Designing an antibody Fv against a Vibrio PTS subunit IIA

The target was subunit IIA of a PTS sugar transporter from Vibrio, and the sequence used may represent a single domain of the protein.

Target sequence: MMGEYQTKQGVLVEIFQGQVRIAMGGLVVTDKVENIHAITINALDGSSSFYLAVDDSNALLFVEDLAELEAVAQVLGIEVEKG

The binder was an antibody Fv, made of heavy and light variable domains.

Starting design: VH: QVQLLESGAELARPGASVKLSCKASGYTFTSYFIQWVRQRPGQGLEWIGAILPLRSFTRYSQKFKGKATLTADTSSSTASMQLSSLASEDSAVYYCARSDQPPLYWGQGTSVTVSS VL: DIQMTQSPSSLSASLGGKVTITCKANQDVSNYLAWYQHKPGKGPRLLIYYASKLMSGISSRFSGSGSGRDYSFSISNLEPEDAATYYCLQDLLFLGTFGGGTKLEIK

The predicted pose of the binder on its target:
């Protein structure tokens, strides 16, 4: 499976045969797709924040809104996880 | 109602380990980071680390890397912190807190006393 | 880790007065900055979050401001129960740092 998505803030996500590359500013992280998680985290005032969590690098990468997170998740073939 | 119930007071000798627990109720345990904070006698608050139970995703302050290990058990809604290689400076009250960014709901605190 | 410098470490003020406490980060914390009141024998009490938002049920005598690296917290019309230690906390990306604290005495 091959795909890519670039968020409005410029986060580039690419997948090729289960390997994922995420470029964000000068940072590049890679992992297997099963180690990438699209998560929402609840906060005060009923708000949420949106992240890609990368297991092997222990990275938490901010995504600006739910629509962008869902688009990335669709390209990766993963579910958005709510806590 | 959100509640965090911490384990009872601990008395330990230098070099030992202890495991502190924080049982959560009244909310979806996997949805929020649990943060750990301590206060040594006569000192300010020190931030230790945080865990998101959904994936056991962790954060540690540099001071506490190698000292503290955070885990979470989703089946019992319990977050735990193991403190290793205890020394007298680890004598403190240890708090868990649910983070609503920032921490809002706090446990009652667990006293740890390290004495030779 | 992000470092927080809180000033002053202690202060004494009169009833009805106003005090201001500052926290400076060594990096931009993007308004992920909170202020707590802490009294002996009680858990920390959240007063201000996201730099300037007042917690529900907290008196409007408390206020916060700032952005980037520089944040301020003020208490107006001081009351006897305001005697406490106050802390800032940054927790950008859930990696927190407390300021050193400010002990407030009411004379």
């Amino acid at each position: 499976m091959m795909g890519e998505y670039q968020t409005k803030q410029g986060v580039l996500v690419e997948i090729f045969q289960g390997q994922v590359r995420i470029a964000m500013g000068g940072l590049v992280v890679t992992d297997k797709v099963e180690n990438i998680h699209a998560i929402t985290i609840n906060a005060l005032d009923g708000s949420s924040s949106f992240y890609l969590a990368v297991d092997d690098s222990n990275a938490l990468l901010f995504v600006e809104d739910l629509a962008e997170l869902e688009a990335v998740a669709q390209v990766l073939g993963i579910e958005v996880e709510k806590g | 109602q959100v509640q965090l119930l911490e384990s009872g007071a601990e008395l330990a000798r230098p070099g030992a380990s202890v495991k502190l627990s924080c049982k959560a109720s009244g909310y979806t345990f996997t949805s929020y980071f649990i943060q750990w904070v301590r206060q040594r006698p006569g000192q300010g608050l020190e931030w230790i680390g945080a865990i998101l139970p959904l994936r056991s995703f962790t954060r540690y302050s540099q001071k506490f890397k190698g000292k503290a290990t955070l885990t979470a058990d989703t089946s019992s809604s319990t977050a735990s912190m193991q403190l290793s290689s205890l020394a007298s400076e680890d004598s403190a009250v240890y708090y868990c807190a649910r983070s609503d960014q920032p921490p809002l709901y706090w446990g009652q605190g667990t006293s740890v006393t390290v004495s030779s | 880790d992000i470092q927080m410098t809180q000033s002053p470490s202690s202060l004494s003020a009169s009833l009805g007065g106003k005090v201001t406490i500052t926290c400076k980060a060594n990096q931009d914390v993007s308004n992920y900055l909170a202020w707590y009141q802490h009294k002996p024998g009680k858990g920390p009490r959240l007063l201000i979050y996201y730099a300037s938002k007042l917690m529900s049920g907290i008196s409007s005598r408390f206020s916060g401001s700032g952005s980037g690296r520089d944040y301020s917290f003020s208490i107006s019309n001081l009351e006897p129960e305001d005697a406490a230690t106050y802390y800032c906390l940054q927790d950008l990306l859930f990696l927190g740092t407390f300021g050193g604290g400010t002990k407030l005495e009411i004379k």

The site lay mostly on the target's β-strands. These presented hydrophobic side chains such as Ile39, Ile41, Leu44 and Leu60 alongside the more polar His37, Asn42, Tyr51 and Asn58, while loops supplied the acidic Asp45, Asp55 and Glu81.

Binder residues carry the prefix H: or L: for the heavy or light chain, and residues without a prefix belong to the target. Numbering runs sequentially along each chain and follows no antibody scheme. Each variant was made from, and compared with, the best design up to that point, called the parent sequence. All structures and binding outcomes here came from computation, and none from experiment.

1. The replacement H:T28H put histidine in place of a CDR-H1 threonine that had no lasting contact with the target. Following this change, predicted binding was essentially unaltered. The histidine found no steady partner either, which suggested that the position lay outside the working interface. The starting design remained the parent sequence.

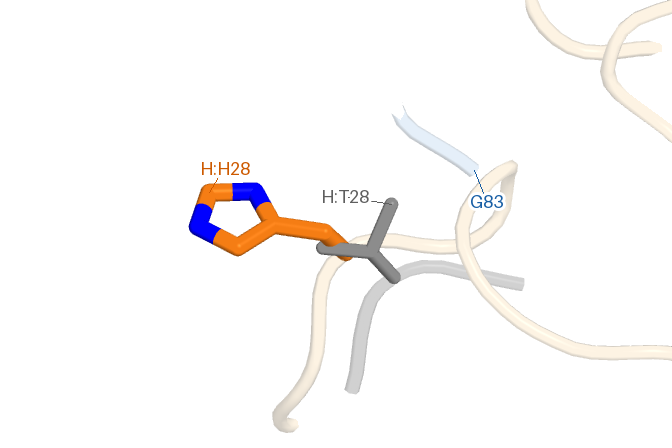
H:T28H is shown near Gly83, with the old side chain in gray, the new one in orange and the target in blue. Throughout, dashed lines are the polar contacts of just the one model drawn; the text follows the consensus of the predictions, so the two can differ.

2. In CDR-H2, H:F57N substituted asparagine for a phenylalanine that rested against Ala53, Asn58, Ala59 and Leu60. Versus the parent sequence, this variant was predicted to be the weaker binder, and it was set aside. The modelling gave no reliable placement from which to read new contacts. A small polar amide probably could not cover this largely nonpolar patch as the ring had.

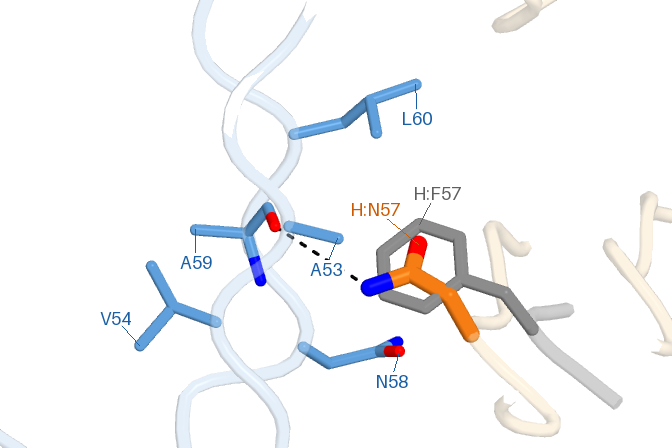
H:F57N is shown with target residues Ala53, Val54, Asn58, Ala59 and Leu60.

3. H:Leu93 should not be confused with the site of the next replacement, L:L93F, which enlarged a CDR-L3 leucine that only grazed Tyr51 and Leu60. The change was computed to be unfavorable for binding and was not kept. The variant's bound arrangement was uncertain, so contacts could not explain the loss. One possibility was that a rigid ring fitted the edge of the interface less easily than leucine.

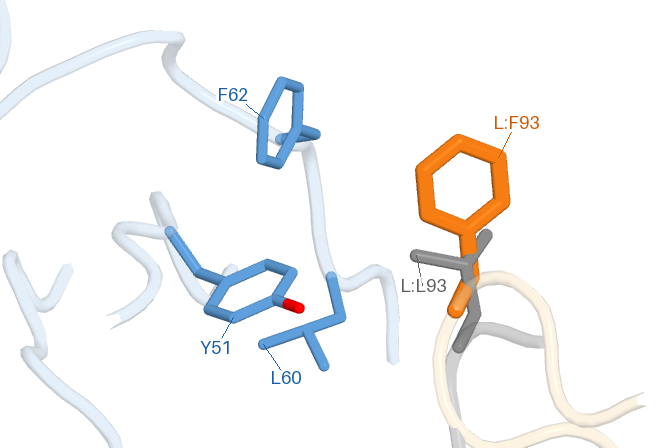
L:L93F is shown with target residues Tyr51, Leu60 and Phe62.

4. H:Leu54 in CDR-H2 lay against Glu81, and H:L54M exchanged it for methionine. When placed in the parent sequence, this replacement left modelled binding about where it was. The longer, more flexible side chain reached Ile39 and Gly83 as well as Glu81, but the cost of ordering it may have offset the extra contact. Leucine was retained.

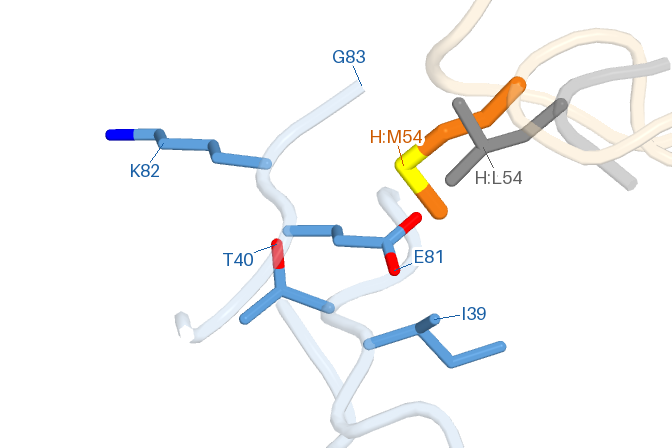
H:L54M is shown with target residues Ile39, Thr40, Glu81, Lys82 and Gly83.

5. H:Y32W introduced tryptophan where a CDR-H1 tyrosine leaned on Asn42. There was reason to expect that this made binding much weaker, and tyrosine stayed. No dependable model of the new contacts emerged. Being aromatic was apparently not enough at this position, perhaps because the space suited the size and shape of tyrosine in particular.

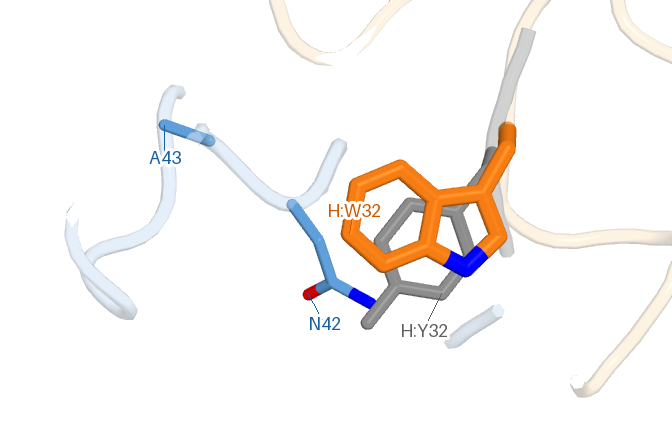
H:Y32W is shown with target residues Asn42 and Ala43.

6. H:D100L placed leucine in CDR-H3, where H:Asp100 had nestled against Leu44 and shared a backbone-to-backbone hydrogen bond with it. Following the replacement, predicted binding was greatly reduced, so the parent sequence stood. The complex could not be modelled with confidence. Leucine has the same backbone groups and might seem a natural neighbor for Leu44, but the aspartate side chain may have helped hold the loop in the shape that the hydrogen bond required.

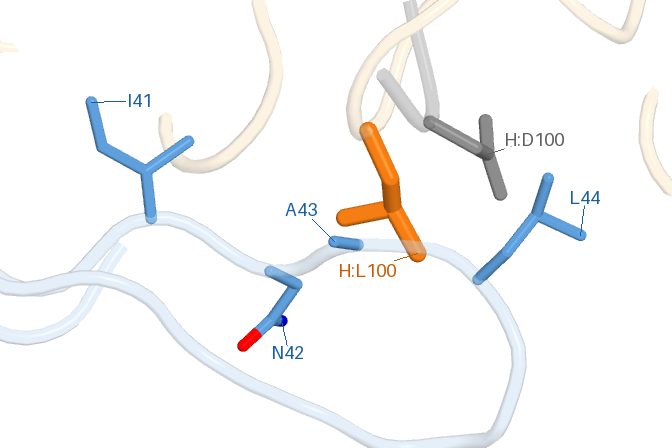
H:D100L, overlaid on the pose of the parent sequence, is shown with target residues Ile41, Asn42, Ala43 and Leu44.

7. H:Y32D exchanged the tyrosine lying against Asn42 for a short, negatively charged aspartate. Compared with the parent sequence, the variant was predicted to be by far the weaker binder and was discarded. Its contacts remained unresolved. Taken with the tryptophan result, this suggested a need for tyrosine's particular fit, which neither a larger ring nor a small acid could supply.

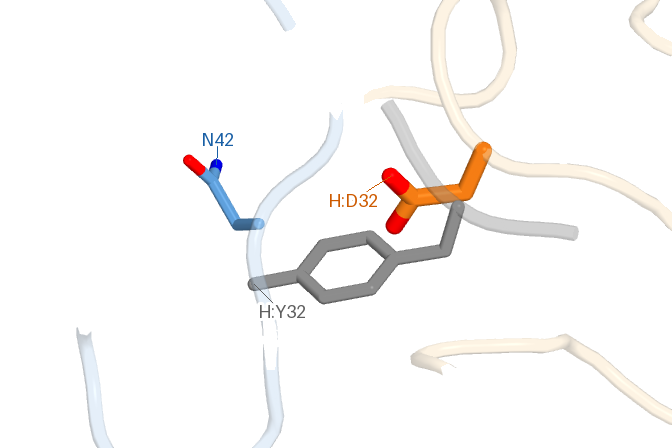
H:Y32D is shown with target residue Asn42.

8. H:P103G put glycine in place of a CDR-H3 proline that made no persistent contact with the target. The replacement was computed to be highly unfavorable for binding, and proline was kept. No trustworthy bound structure resulted, and direct contacts offered no explanation. Proline restricts the backbone whereas glycine frees it, so the change may have loosened the loop that presented H:Asp100 to the target.

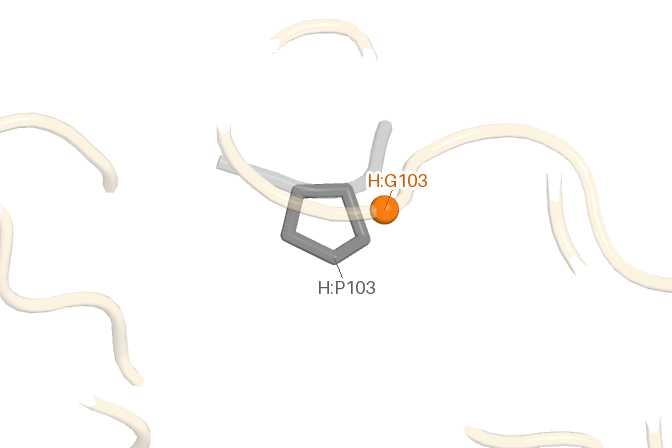
H:P103G is shown with no target residue close enough to be drawn.

9. H:D100Y installed tyrosine at the aspartate that touched Leu44 and paired with its backbone. Placed in the parent sequence, it shifted predicted binding sharply for the worse and was not adopted. Where the ring would sit was unclear. As with leucine, a bulkier, uncharged side chain plausibly disturbed the local shape of CDR-H3.

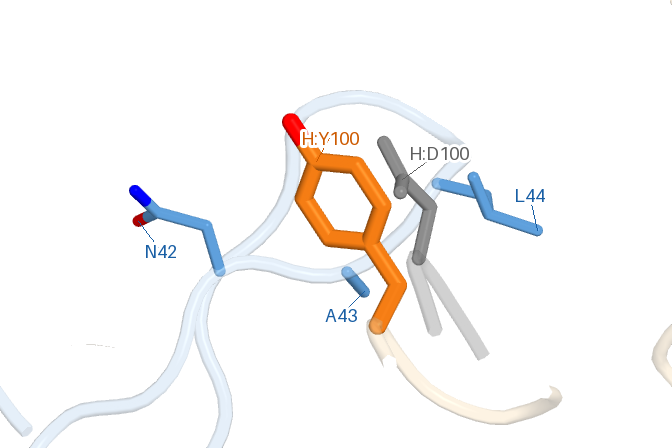
H:D100Y is shown with target residues Asn42, Ala43 and Leu44.

10. H:F57Y added a hydroxyl to the CDR-H2 ring that covered Ala53, Asn58, Ala59 and Leu60. The calculations gave reason to expect stronger binding, and this variant became the parent sequence. H:Tyr57 still lay on Ala53, but its other contacts moved to Asp55, which it both touched and hydrogen-bonded. Elsewhere, H:Ser31 gained a backbone-to-backbone hydrogen bond with Asn42. Since asparagine had fared worse here, the benefit probably came from keeping the ring while adding a polar tip able to reach the acidic loop residue.

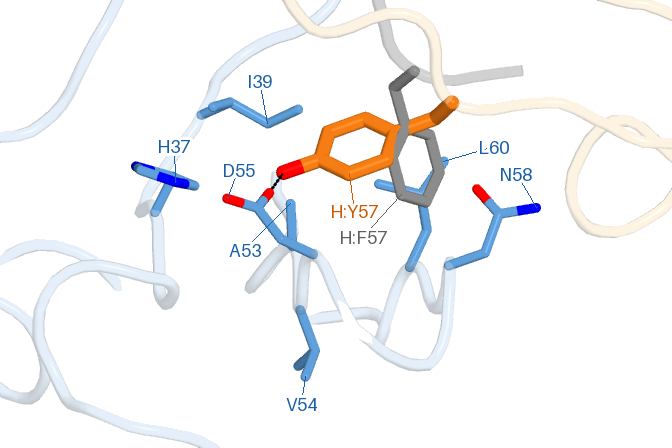
H:F57Y is shown with target residues including Ala53, Val54, Asp55, Asn58 and Leu60.

11. H:Q101Y brought tyrosine to a CDR-H3 position where glutamine lightly brushed Ala43, Leu44, Ser49 and Tyr51. Following this replacement, computed binding fell steeply, and glutamine was retained. The new contacts could not be assigned reliably. Light contact need not mean spare room, and the glutamine may have occupied a space too narrow for a ring.

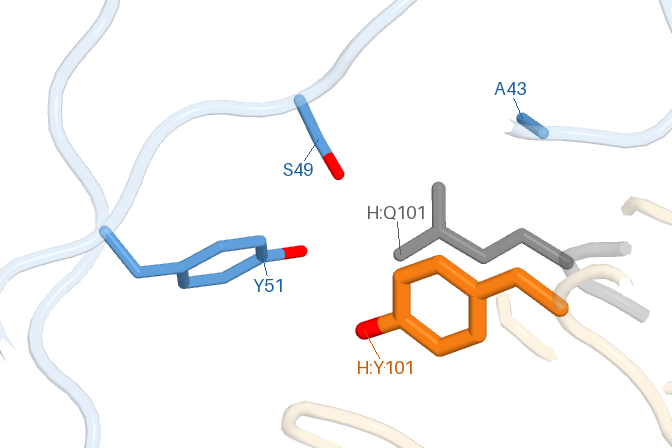
H:Q101Y is shown with target residues Ala43, Ser49 and Tyr51.

12. H:Y32D was next combined with H:Tyr57, replacing the CDR-H1 tyrosine that rested on Asn42. Against the parent sequence, the variant was predicted to be a much weaker binder and was dropped. Once more, no convincing complex was obtained. The gain in CDR-H2 had apparently not made the ring at H:Tyr32 dispensable.

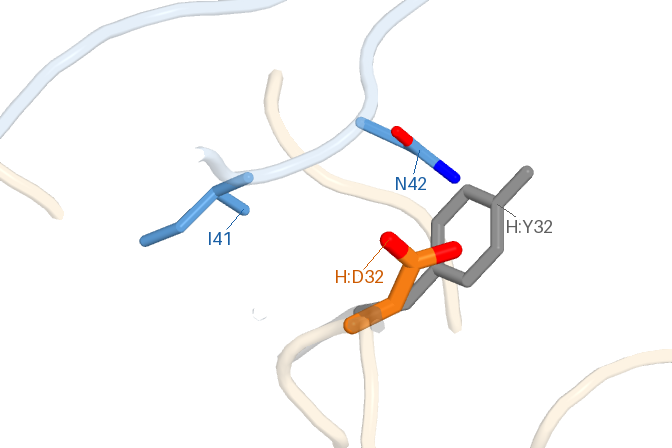
H:Y32D, overlaid on the pose of the parent sequence, is shown with target residues Ile41 and Asn42.

13. L:L93F was also made in the H:Tyr57 background, at the leucine that skimmed Tyr51 and Leu60. It was modelled as unfavorable for binding, so leucine stayed. This time the phenylalanine could be placed, but it held no steady contact with the target. The added bulk seemed to bring no useful packing and may instead have unsettled CDR-L3.

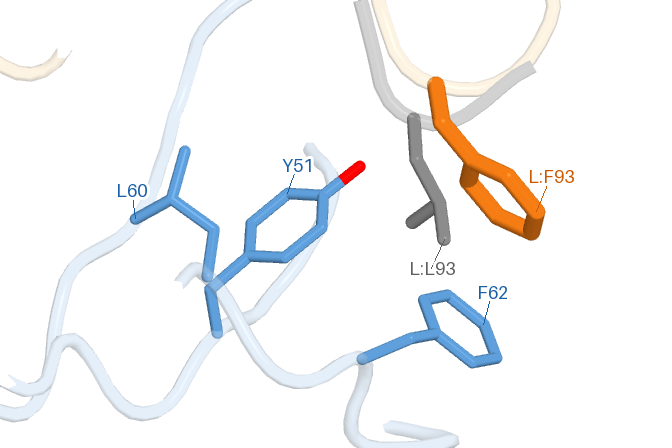
L:L93F is shown beside Tyr51, Leu60 and Phe62 of the target.

14. L:Y49F removed the hydroxyl from a framework tyrosine that pressed against Leu44 and hydrogen-bonded to Asp45. In the parent sequence, this shifted predicted binding very unfavorably, and it was not carried forward. The ring still met Leu44, but its bond to Asp45 was gone, as was the backbone bond between H:Ser31 and Asn42. A new salt bridge from L:Lys53 to Asp45 did not compensate. The hydroxyl probably helped to position the Fv as a whole on the site.

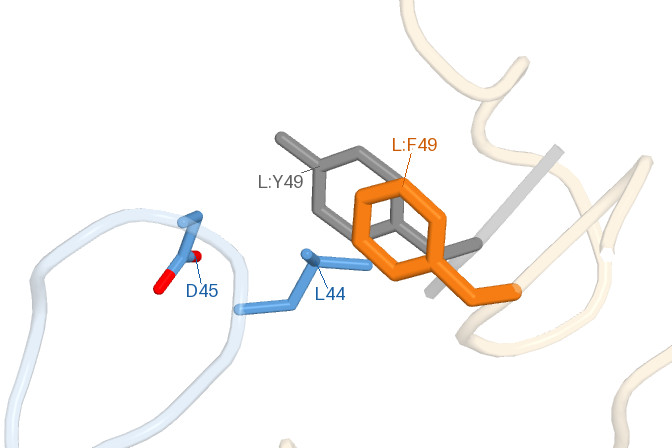
L:Y49F is shown with target residues Leu44 and Asp45.

15. H:D100Y was tried alongside H:Tyr57, changing the aspartate that lay against Leu44 and bonded to it through the backbone. Binding was expected to be far weaker as a result, and the parent sequence was unchanged. The bound geometry was again uncertain. The similar result in both backgrounds supported the inference that CDR-H3 relied on aspartate's small size, its charge or both.

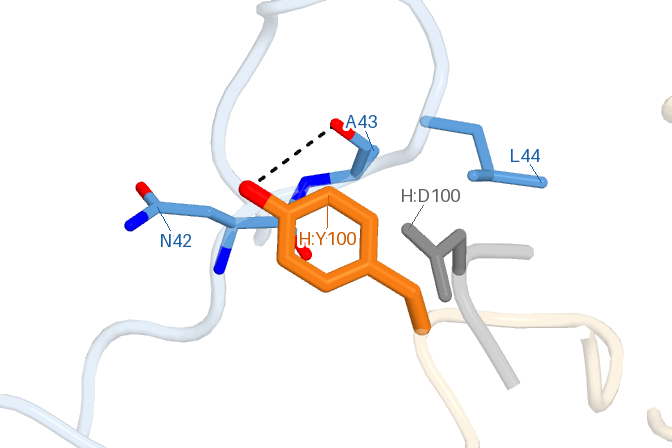
H:D100Y is shown beside Asn42, Ala43 and Leu44 of the target.

16. H:R59Y substituted tyrosine for a CDR-H2 arginine that hydrogen-bonded to the backbone of Asn58 and lay against Leu60. Following the replacement, predicted binding was enhanced, and the variant became the parent sequence. H:Tyr59 kept the bond to that backbone and rested on Asn58 instead of Leu60. Nearby, H:Leu52 gained contact with Leu60, and H:Tyr57 now touched Val54 and bonded to its backbone, while L:Phe94 lost contact with Ile41. The stiffer side chain may have helped CDR-H2 settle more closely onto the target.

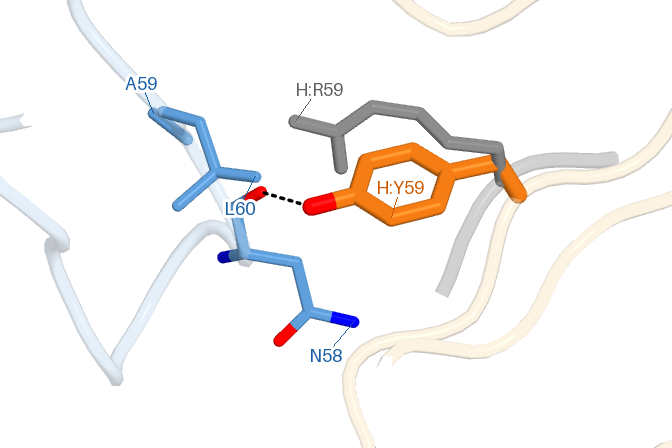
H:R59Y is shown with target residues Asn58, Ala59 and Leu60.

The best design overall carried H:F57Y/H:R59Y. It was predicted to bind far better than the starting design, although its interface was modelled with only moderate confidence.

Final design: VH: QVQLLESGAELARPGASVKLSCKASGYTFTSYFIQWVRQRPGQGLEWIGAILPLRSYTYYSQKFKGKATLTADTSSSTASMQLSSLASEDSAVYYCARSDQPPLYWGQGTSVTVSS VL: DIQMTQSPSSLSASLGGKVTITCKANQDVSNYLAWYQHKPGKGPRLLIYYASKLMSGISSRFSGSGSGRDYSFSISNLEPEDAATYYCLQDLLFLGTFGGGTKLEIK

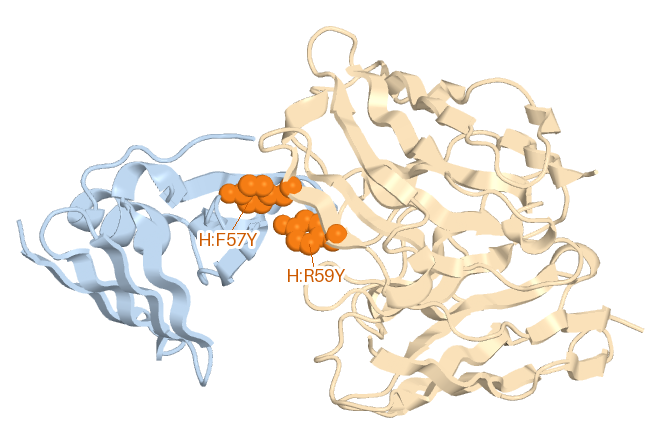
The whole final complex is shown with the target in pale blue, the binder in pale orange and the side chains of H:F57Y/H:R59Y as orange spheres.

Taken together, the predictions favored a binder that covered the target's hydrophobic strand residues and made hydrogen bonds around them. In CDR-H2 that meant rings with polar tips, with H:Tyr57 spanning Ala53 to Asp55 and H:Tyr59 lying against Asn58. Around Leu44 and Asp45, it meant the small acidic H:Asp100 and the hydroxyl-bearing L:Tyr49. H:Tyr32 was preferred against Asn42, and H:Pro103 probably supported CDR-H3. The slender, polar H:Gln101 was also preferred, and in the final model it hydrogen-bonded to Ser49, Tyr51 and the backbone of Asn42.

H:Phe33, H:Leu52 and L:Phe94 together provided nonpolar cover for Ile41, Tyr51 and Leu60, while H:Arg55 engaged His37 and Glu81, and H:Ser31 bonded to Asn42 and Gly83. None of these was varied, so their preferences remained untested. Histidine was tolerated in place of H:Thr28 and methionine in place of H:Leu54, both without clear gain. The predictions argued against removing the ring at H:Tyr57 or the hydroxyl at L:Tyr49, exchanging H:Tyr32 for tryptophan or aspartate, putting glycine at H:Pro103, and adding bulk at H:Asp100, H:Gln101 or L:Leu93.